The target is a bacterial HxlR family transcriptional regulator.

Target sequence: MRQILDRIADKWSLLTIALLAGRTLRFTELRREIDGISQRMLARTLRHLERDGLVRRTVYPVVPPRVDYALTPLGGSLHETIQALVTWTETHQNEIAAARNDYDTRVEIA

Starting antibody Fv, numbered sequentially along each chain: VH: QVQLVQSGAEVKKPGASVKVSCKAFGYTDGFYYIHWVRQAPGQGLEWVGWIPMGARSRRYAQKFQGRVTMTRDTSISTAYMELSRLRSDDTAVYYCARGNIFGPNILFSWGQGTMVTVSS VL: DIQMTQSPSSVSASVGDRVTIACQASQYISNKLNWYQQRPGKAPQLLIYAANILGSGVPSRFSGSGSGTDFTLTINSLQPEDFATYYCQQGYTEDLTFGGGTKLEIK

Here is the predicted structure of the unmutated complex.
Amino acid sequence: MRQILDRIADKWSLLTIALLAGRTLRFTELRREIDGISQRMLARTLRHLERDGLVRRTVYPVVPPRVDYALTPLGGSLHETIQALVTWTETHQNEIAAARNDYDTRVEIA
Amino acid sequence: QVQLVQSGAEVKKPGASVKVSCKAFGYTDGFYYIHWVRQAPGQGLEWVGWIPMGARSRRYAQKFQGRVTMTRDTSISTAYMELSRLRSDDTAVYYCARGNIFGPNILFSWGQGTMVTVSS
Amino acid sequence: DIQMTQSPSSVSASVGDRVTIACQASQYISNKLNWYQQRPGKAPQLLIYAANILGSGVPSRFSGSGSGTDFTLTINSLQPEDFATYYCQQGYTEDLTFGGGTKLEIK
């Protein structure tokens, strides 16, 4: 449980999961899409995601070798869960702000 | 909530260019997508393209390749769409719409629209 | 490009009616189908995403169903504010496409 929650909290893992949703990309394409990620950090991120069964790495026996990355069905399921969470926060921002203002007003009066 | 505010209406002659702006207000975390969608009078919605606000790639619908340029200024949370060599059939309301990083192709927020009229 | 076909193109209905709008994709799009409502003179607004998930603040009388190529928007017990044009949109490919729209008019 904690290892999966660590992936949700990990910026590079989240960005990689998001970019792979509905797509199959090569390493260089992923690196180009994620501003500021180093080659070493992307490689580490992909290894962790593959180890957790969230990303599938496919090697094609051509010259030069082609390696593709995609979400597994489990990775896709996780992406949909994260999407729902992020969408919830974005679509309820006004309600949350109103609740904070109400609380802050009560605390100031008390 | 994110609010998208677009520049005002434009009247152009055929052959001219138009540049429409879309400014995002509210909480934005730097990784989101601005889509441009147009609607000719009495017609449906037509996707023009998208630009990420946190990456370098951008994508234009095939119909607009070579005539549209999408740019951004992240320091003021503003996206731009420029359409060149305008024709009368480019007359439409141009909307910007925002997708987030986990739903880039879900248009959660829309601007008010910018009417672009192309007439001789 | 994936073509999105909506039917009907228009429908007349009364307050309280149940209305069903269909959307068909020319190829497989998983559940990557979104619905938008556009009232006259206004920008579209997100209604449903991922085929069946209601957008924030969207009344429960709206529902979506389907996957793959065939999708349905259902409005139970129409209200006066529901008379608008409805668009489906696929988000499966990088090139978004919209359906032609379904205009819902008061009978």
């Amino acid at each position: 449980m904690r290892q999966i929650l660590d992936r949700i909290a990990d910026k590079w893992s989240l960005l990689t999961i998001a970019l792979l949703a509905g797509r199959t990309l090569r390493f260089t394409e992923l690196r180009r899409e994620i501003d500021g990620i180093s080659q070493r950090m992307l490689a580490r991120t992909l290894r962790h995601l593959e180890r957790d069964g969230l990303v599938r790495r496919t090697v094609y026996p051509v010259v030069p070798p082609r390696v593709d990355y995609a979400l597994t069905p489990l990775g896709g399921s996780l992406h949909e869960t994260i999407q729902a969470l992020v969408t919830w926060t974005e679509t309820h921002q006004n309600e949350i702000a109103a609740a904070r203002n109400d609380y802050d007003t009560r605390v100031e009066i008390a | 909530q994110v609010q998208l505010v677009q520049s005002g209406a434009e009247v152009k002659k055929p052959g001219a260019s138009v540049k429409v702006s879309c400014k995002a207000f509210g909480y934005t975390d730097g990784f989101y997508y601005i889509h441009w969608v147009r609607q000719a009078p009495g017609q449906g919605l037509e996707w023009v393209g998208w630009i990420p606000m946190g990456a370098r790639s951008r994508r234009y619908a095939q119909k607009f390749q070579g005539r549209v340029t999408m740019t951004r200024d992240t320091s003021i949370s503003t996206a731009y769409m420029e359409l060149s060599r305008l024709r009368s059939d480019d007359t439409a309301v141009y909307y910007c719409a925002r997708g987030n990083i986990f739903g880039p192709n879900i248009l959660f927020s829309w601007g008010q629209g910018t009417m672009v009229t192309v007439s001789s | 490009d994936i073509q999105m076909t909506q039917s009907p193109s228009s429908v007349s209905a009364s307050v309280g009616d149940r209305v069903t709008i269909a959307c068909q994709a020319s190829q497989y799009i998983s559940n990557k189908l979104n619905w938008y409502q556009q009232r006259p003179g206004k920008a579209p607004q997100l209604l449903i995403y991922a085929a069946n998930i209601l957008g924030s603040g969207v009344p429960s009388r709206f529902s979506g169903s389907g996957s793959g190529t065939d999708f349905t928007l259902t409005i139970n017990s129409l209200q006066p504010e529901d008379f608008a044009t409805y668009y489906c949109q696929q988000g499966y490919t990088e090139d978004l496409t919209f359906g032609g729209g379904t205009k819902l008019e008061i009978k």

Every gain, loss or lack of change described here is a computational estimate, and the structures are likewise modelled rather than measured.

The first trial, heavy Gly54Met/Asn100His, is predicted to improve binding. The starting antibody cannot be placed reliably on the target, but this variant can. Heavy Met54, in CDR-H2, rests against target Leu15, while heavy His100, in CDR-H3, meets target Val86 and Glu90. Both side chains are larger and plausibly offer more surface to hold, though their contributions cannot be separated. This variant becomes the current lead.

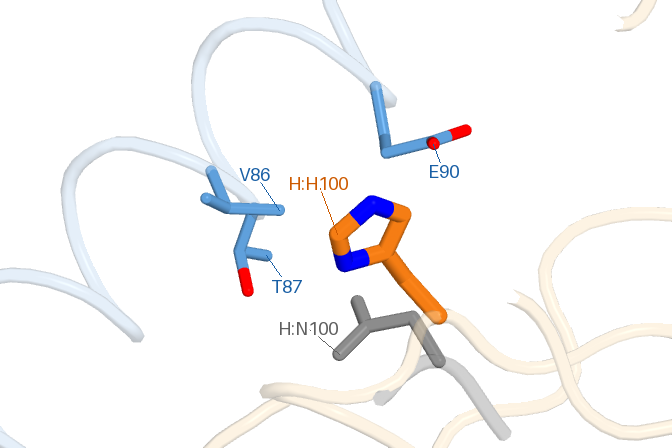
Heavy Asn100His, with the old side chain in gray, the new one in orange, and target Val86, Thr87 and Glu90 in blue. The close-ups each come from a single predicted structure, whose polar contacts are dashed; a bond that most other predictions lack is treated as absent in the text.

Heavy Ser57Arg/Phe108Asn leaves predicted binding about the same. Heavy Ser57 hydrogen-bonds to target Glu33, whereas arginine only leans against it and brings a positive charge near target Arg23. At heavy 108, a ring touching target Thr87, Glu90 and Thr91 gives way to an amide that hydrogen-bonds to Glu90. The effects may be small or may cancel, and neither mutation is kept.

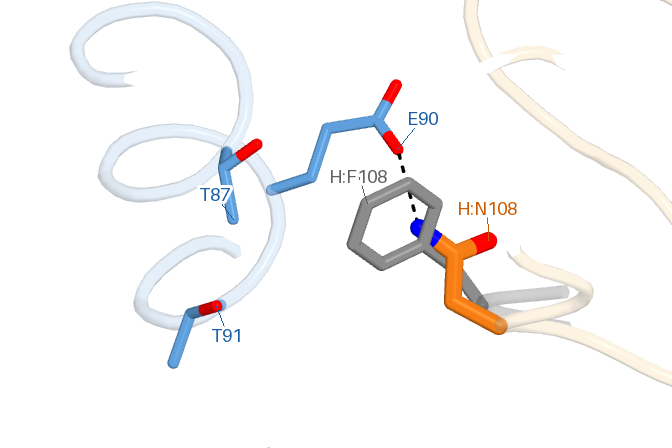
Heavy Phe108Asn beside target Thr87, Glu90 and Thr91.

Next, heavy Gly103Leu is predicted to improve binding greatly. Glycine at this CDR-H3 position only grazes target Gln83, while leucine settles against both Gln83 and Val86, probably filling empty space along the helix.

The surroundings shift too. Heavy Met54 reaches target Lys11, and light Tyr49 and Ser56 gain hydrogen bonds to the backbones of target Thr87 and Asn94, respectively. Meanwhile, heavy His100 lets go of target Glu90, heavy Phe102 of Val86, and heavy Phe108 of Thr87. Leu103 joins the current lead.

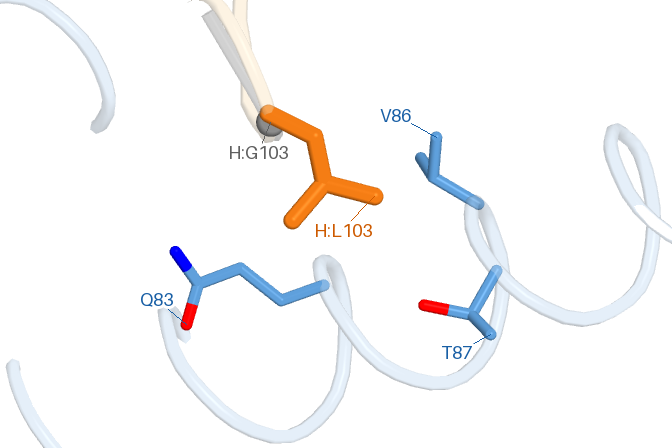
Heavy Gly103Leu with target Gln83, Val86 and Thr87.

With light Tyr49Trp/Leu54Pro, binding is predicted to hold steady. Tryptophan at framework position 49 still lies against target Thr87 but lacks tyrosine's hydrogen bonds to the Thr87 backbone and to Thr91. Proline gives up leucine's faint contact with target Thr91, and light Ser56 loses its bond to the target Asn94 backbone. The contacts do not explain why these losses cost so little. The current lead stays.

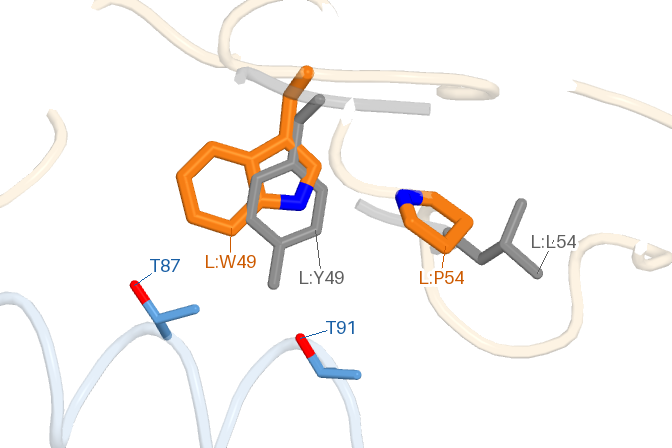
Light Tyr49Trp/Leu54Pro near target Thr87 and Thr91.

Heavy His100Ile/Phe102Ile is predicted to impair binding severely. In the current lead, heavy His100 touches target Val86, and heavy Phe102 nestles among target Leu14, Ile17, Ala18, His79 and Ile82 while its backbone hydrogen-bonds to Gln83. The variant has no dependable modelled position at all. A short, branched isoleucine may be unable to replace a flat ring in that largely hydrophobic pocket, but either mutation could be responsible. Both are discarded.

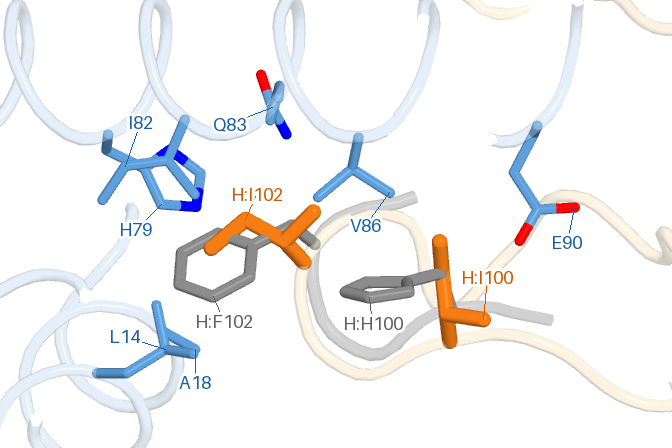
Heavy His100Ile/Phe102Ile with target Leu14, Ala18, His79, Ile82, Gln83, Val86 and Glu90.

Combining heavy Leu103Gln with light Tyr92Phe is predicted to impair binding. Glutamine stays against target Gln83 and hydrogen-bonds to its backbone and to Thr87, but leaves Val86, which heavy Phe102 now touches. Light Tyr49 loses its hydrogen bonds to target Thr87 and Thr91, as does light Ser56 to Asn94, although light Tyr49 and heavy Phe108 now lean on Thr91. Light 92 has no lasting target contact in either form, so the loss of hydrophobic leucine is the likelier, though unproven, cause. The pair is dropped.

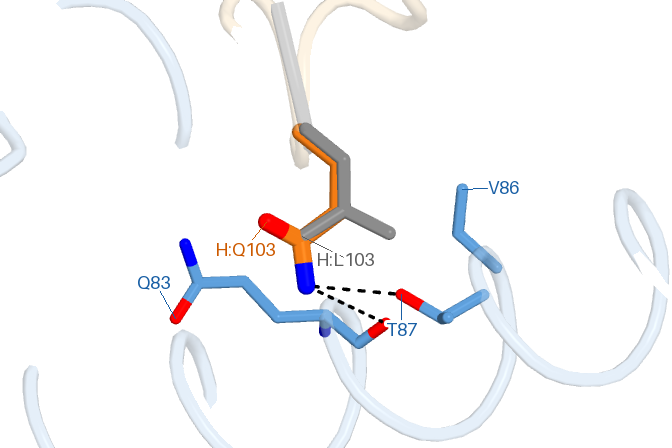
Heavy Leu103Gln alongside target Gln83, Val86 and Thr87.

The predicted effect of heavy Arg56Asn is neutral. Arginine in this CDR-H2 position lies against target Glu33 and forms a salt bridge with Asp35. Asparagine loses those contacts, keeps the backbone-to-backbone hydrogen bond with Glu33, and adds a bond to the backbone of target Arg32. The new bond may compensate, or the salt bridge may be worth little. Arg56 remains.

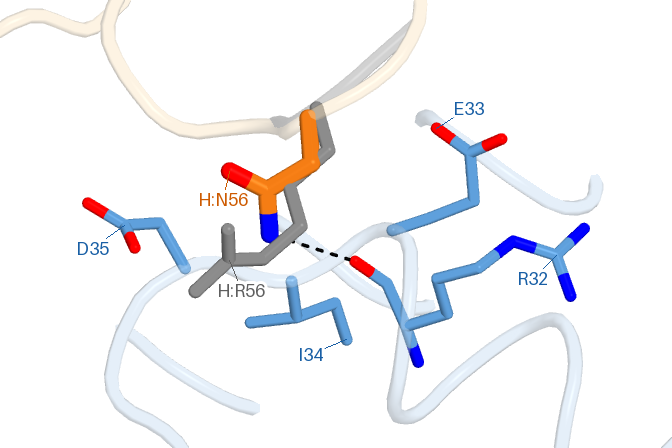
Heavy Arg56Asn next to target Arg32, Glu33, Ile34 and Asp35.

Heavy Ala55Leu/Ile101Leu is predicted to improve binding. Heavy Ala55 merely brushes target Glu33 and Asp35, but leucine reaches a hydrophobic patch formed by target Leu15, Leu19 and Ile34. At heavy 101, leucine keeps isoleucine's contact with target Ala18 and adds Leu15. Together they appear to bury more nonpolar surface, closing on Leu15 from CDR-H2 and CDR-H3, though neither can take sole credit. Both enter the current lead.

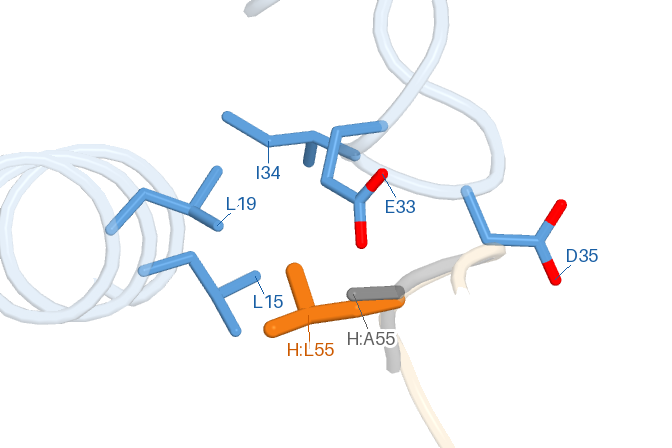
Heavy Ala55Leu with target Leu15, Leu19, Glu33, Ile34 and Asp35.

Little change in binding is predicted for heavy Phe31Leu/Phe108Leu. In CDR-H1, leucine at 31 retains the ring's contacts with target Lys11 and Leu15 but misses Leu14, while heavy 108 touches target Glu90 either way. Heavy Met54 picks up target Trp12, the heavy Arg56 backbone gains a bond to Glu33, and heavy Phe102 replaces Leu103 against target Gln83. Contacts seem mainly to be redistributed, and the current lead stands.

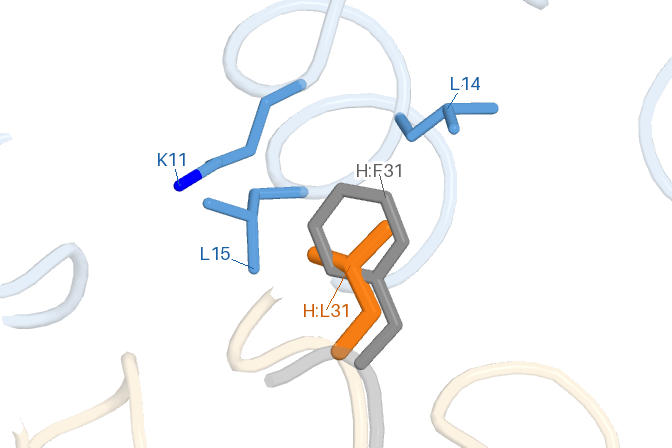
Heavy Phe31Leu beside target Lys11, Leu14 and Leu15.

On its own, heavy Leu101His is predicted to impair binding. Histidine touches target Leu15 and Ala18 just as leucine does, but heavy Leu55 loses its hold on Leu15. A polar ring is probably a poor match here, since these nonpolar side chains cannot replace the hydrogen bonds it would make with water. Leu101 is retained.

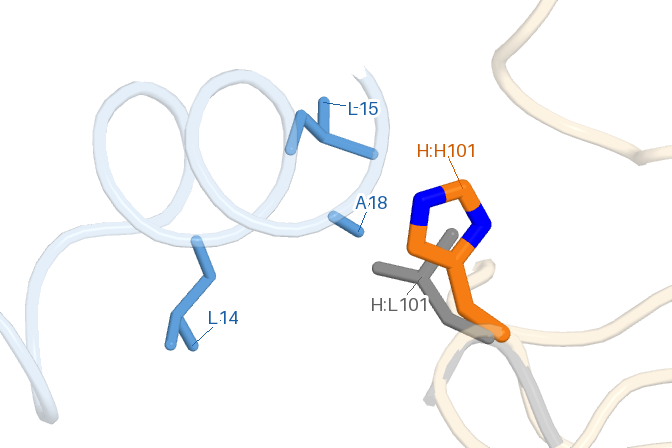
Heavy Leu101His with target Leu14, Leu15 and Ala18.

Heavy Phe31Leu/Gly99Ala is predicted to make no real difference. This time Leu31 keeps only target Leu15, losing Lys11 and Leu14, and heavy 99 makes no persistent target contact as glycine or alanine. New contacts from heavy Met54 to target Trp12 and from heavy Phe102 to target Gln83 may offset the loss. Neither mutation is carried forward.

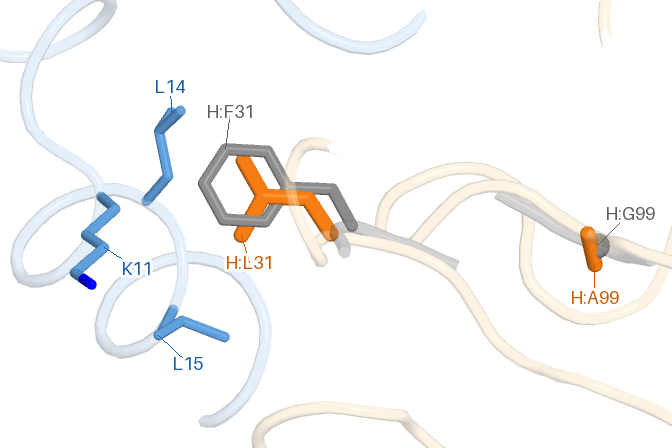
Heavy Phe31Leu/Gly99Ala, shown with target Lys11, Leu14 and Leu15.

The pairing of heavy Arg56Lys/Leu101Trp is predicted to impair binding. Lysine preserves the backbone bond with target Glu33 and still touches Asp35, but without the salt bridge. Tryptophan keeps leucine's contacts with target Leu15 and Ala18, yet heavy Met54 comes off Leu15 and heavy Leu103 trades target Gln83 for Thr87. Since asparagine at 56 also lost the salt bridge and was tolerated, crowding by tryptophan is a plausible cause, though this trial does not isolate it. The current lead is unchanged.

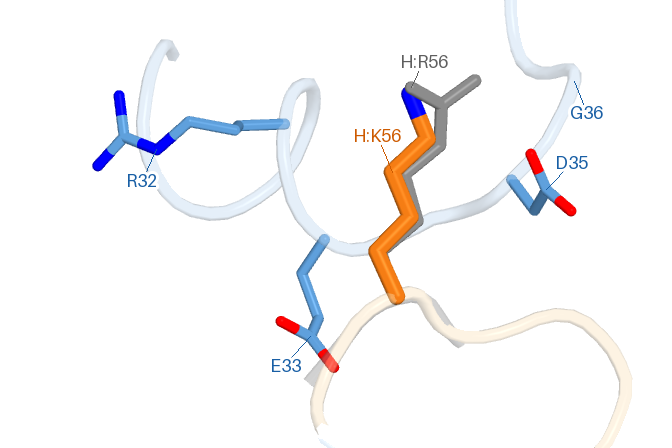
Heavy Arg56Lys near target Arg32, Glu33, Asp35 and Gly36.

Predicted binding stays roughly level with heavy Phe31Gln. Phenylalanine lies across target Lys11, Leu14 and Leu15, whereas glutamine only skims Lys11 and Leu14. Taken with the leucine variants, this suggests that the ring contributes less than its contacts imply. The current lead keeps Phe31.

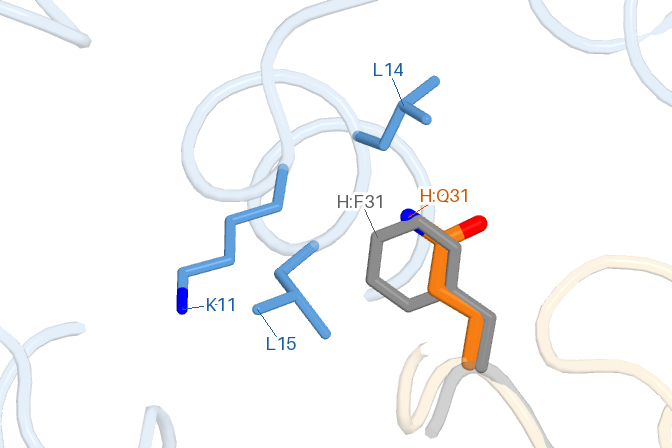
Heavy Phe31Gln next to target Lys11, Leu14 and Leu15.

Heavy Leu55Ile is predicted neither to improve nor to impair binding appreciably. Isoleucine still covers target Leu15 and Leu19, exchanging Ile34 for Glu33. The patch seems to accept a hydrophobic side chain of this size with either branching pattern. Leu55 stays.

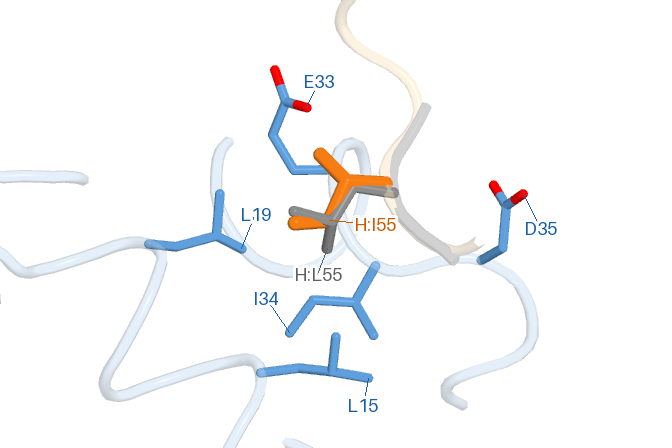
Heavy Leu55Ile among target Leu15, Leu19, Glu33, Ile34 and Asp35.

For heavy Ser57Asp, the prediction is essentially unchanged binding. Aspartate loses serine's side-chain hydrogen bond to target Glu33 and puts a negative charge beside it, but the bond from the antibody backbone survives. Since arginine was also tolerated here, in a double mutant, this side chain may matter little. Ser57 is kept.

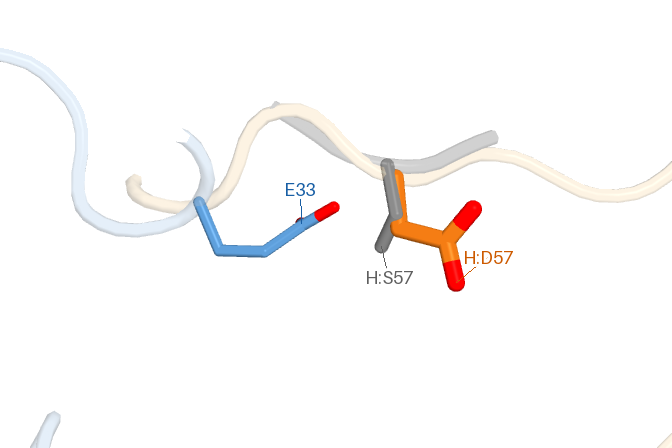
Heavy Ser57Asp beside target Glu33.

Heavy Phe31Leu together with light Thr93Ser is predicted to leave binding much as it is. Leu31 holds on to target Lys11 and Leu15 and gives up Leu14, while heavy Met54 again gains target Trp12. Light 93, in CDR-L3, has no stable contact with the target before or after. The result fits a permissive position 31, and neither mutation is adopted.

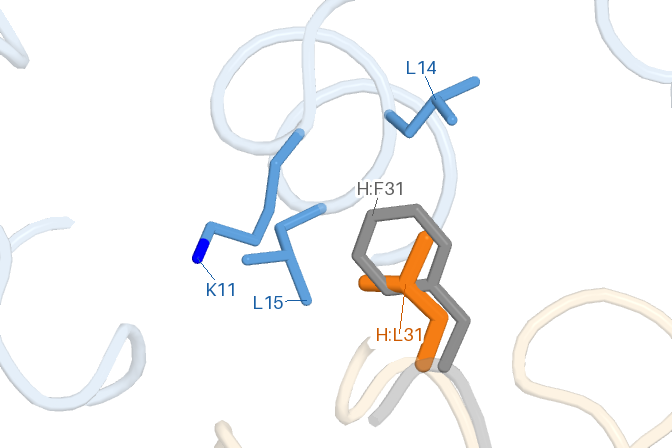
Heavy Phe31Leu with target Lys11, Leu14 and Leu15.

The best design overall carries heavy Gly54Met/Ala55Leu/Asn100His/Ile101Leu/Gly103Leu, a combination predicted to improve binding greatly over the start.

Final sequence: VH: QVQLVQSGAEVKKPGASVKVSCKAFGYTDGFYYIHWVRQAPGQGLEWVGWIPMMLRSRRYAQKFQGRVTMTRDTSISTAYMELSRLRSDDTAVYYCARGHLFLPNILFSWGQGTMVTVSS VL: DIQMTQSPSSVSASVGDRVTIACQASQYISNKLNWYQQRPGKAPQLLIYAANILGSGVPSRFSGSGSGTDFTLTINSLQPEDFATYYCQQGYTEDLTFGGGTKLEIK

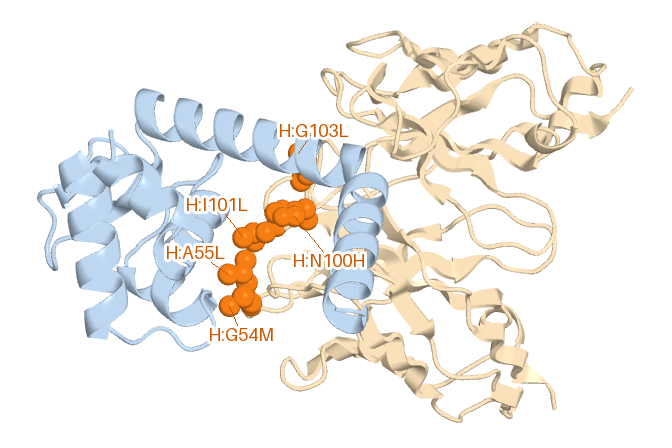
The whole final complex, with the target in pale blue, the antibody in pale orange and the side chains that differ from the start as orange spheres.

Against this target, the predictions favor well-fitted hydrophobic side chains in CDR-H3 and CDR-H2. The clearest case is leucine at heavy 103, against target Gln83 and Val86. Heavy Phe102, among target Leu14, Ala18, His79 and Ile82, and heavy His100, on Val86, are best preserved together. Around target Leu15, the favored set is methionine at heavy 54, leucine or isoleucine at 55, and leucine at 101.

Polar contacts surround this core. The CDR-H2 backbone hydrogen-bonds to target Glu33 and Asp35, and light Tyr49 and Ser56 bond along the helix bearing target Thr87, Thr91 and Asn94. Heavy Arg72 and Arg98 form salt bridges with target Asp35 and Glu90, respectively, though no trial tests them. Heavy 31, 56, 57 and 108 and light 49 each accept some substitution with little predicted effect.

The predictions argue against glycine, and probably glutamine, at heavy 103, against histidine, and probably tryptophan, at heavy 101, and most strongly against replacing both rings at heavy 100 and 102 with isoleucine.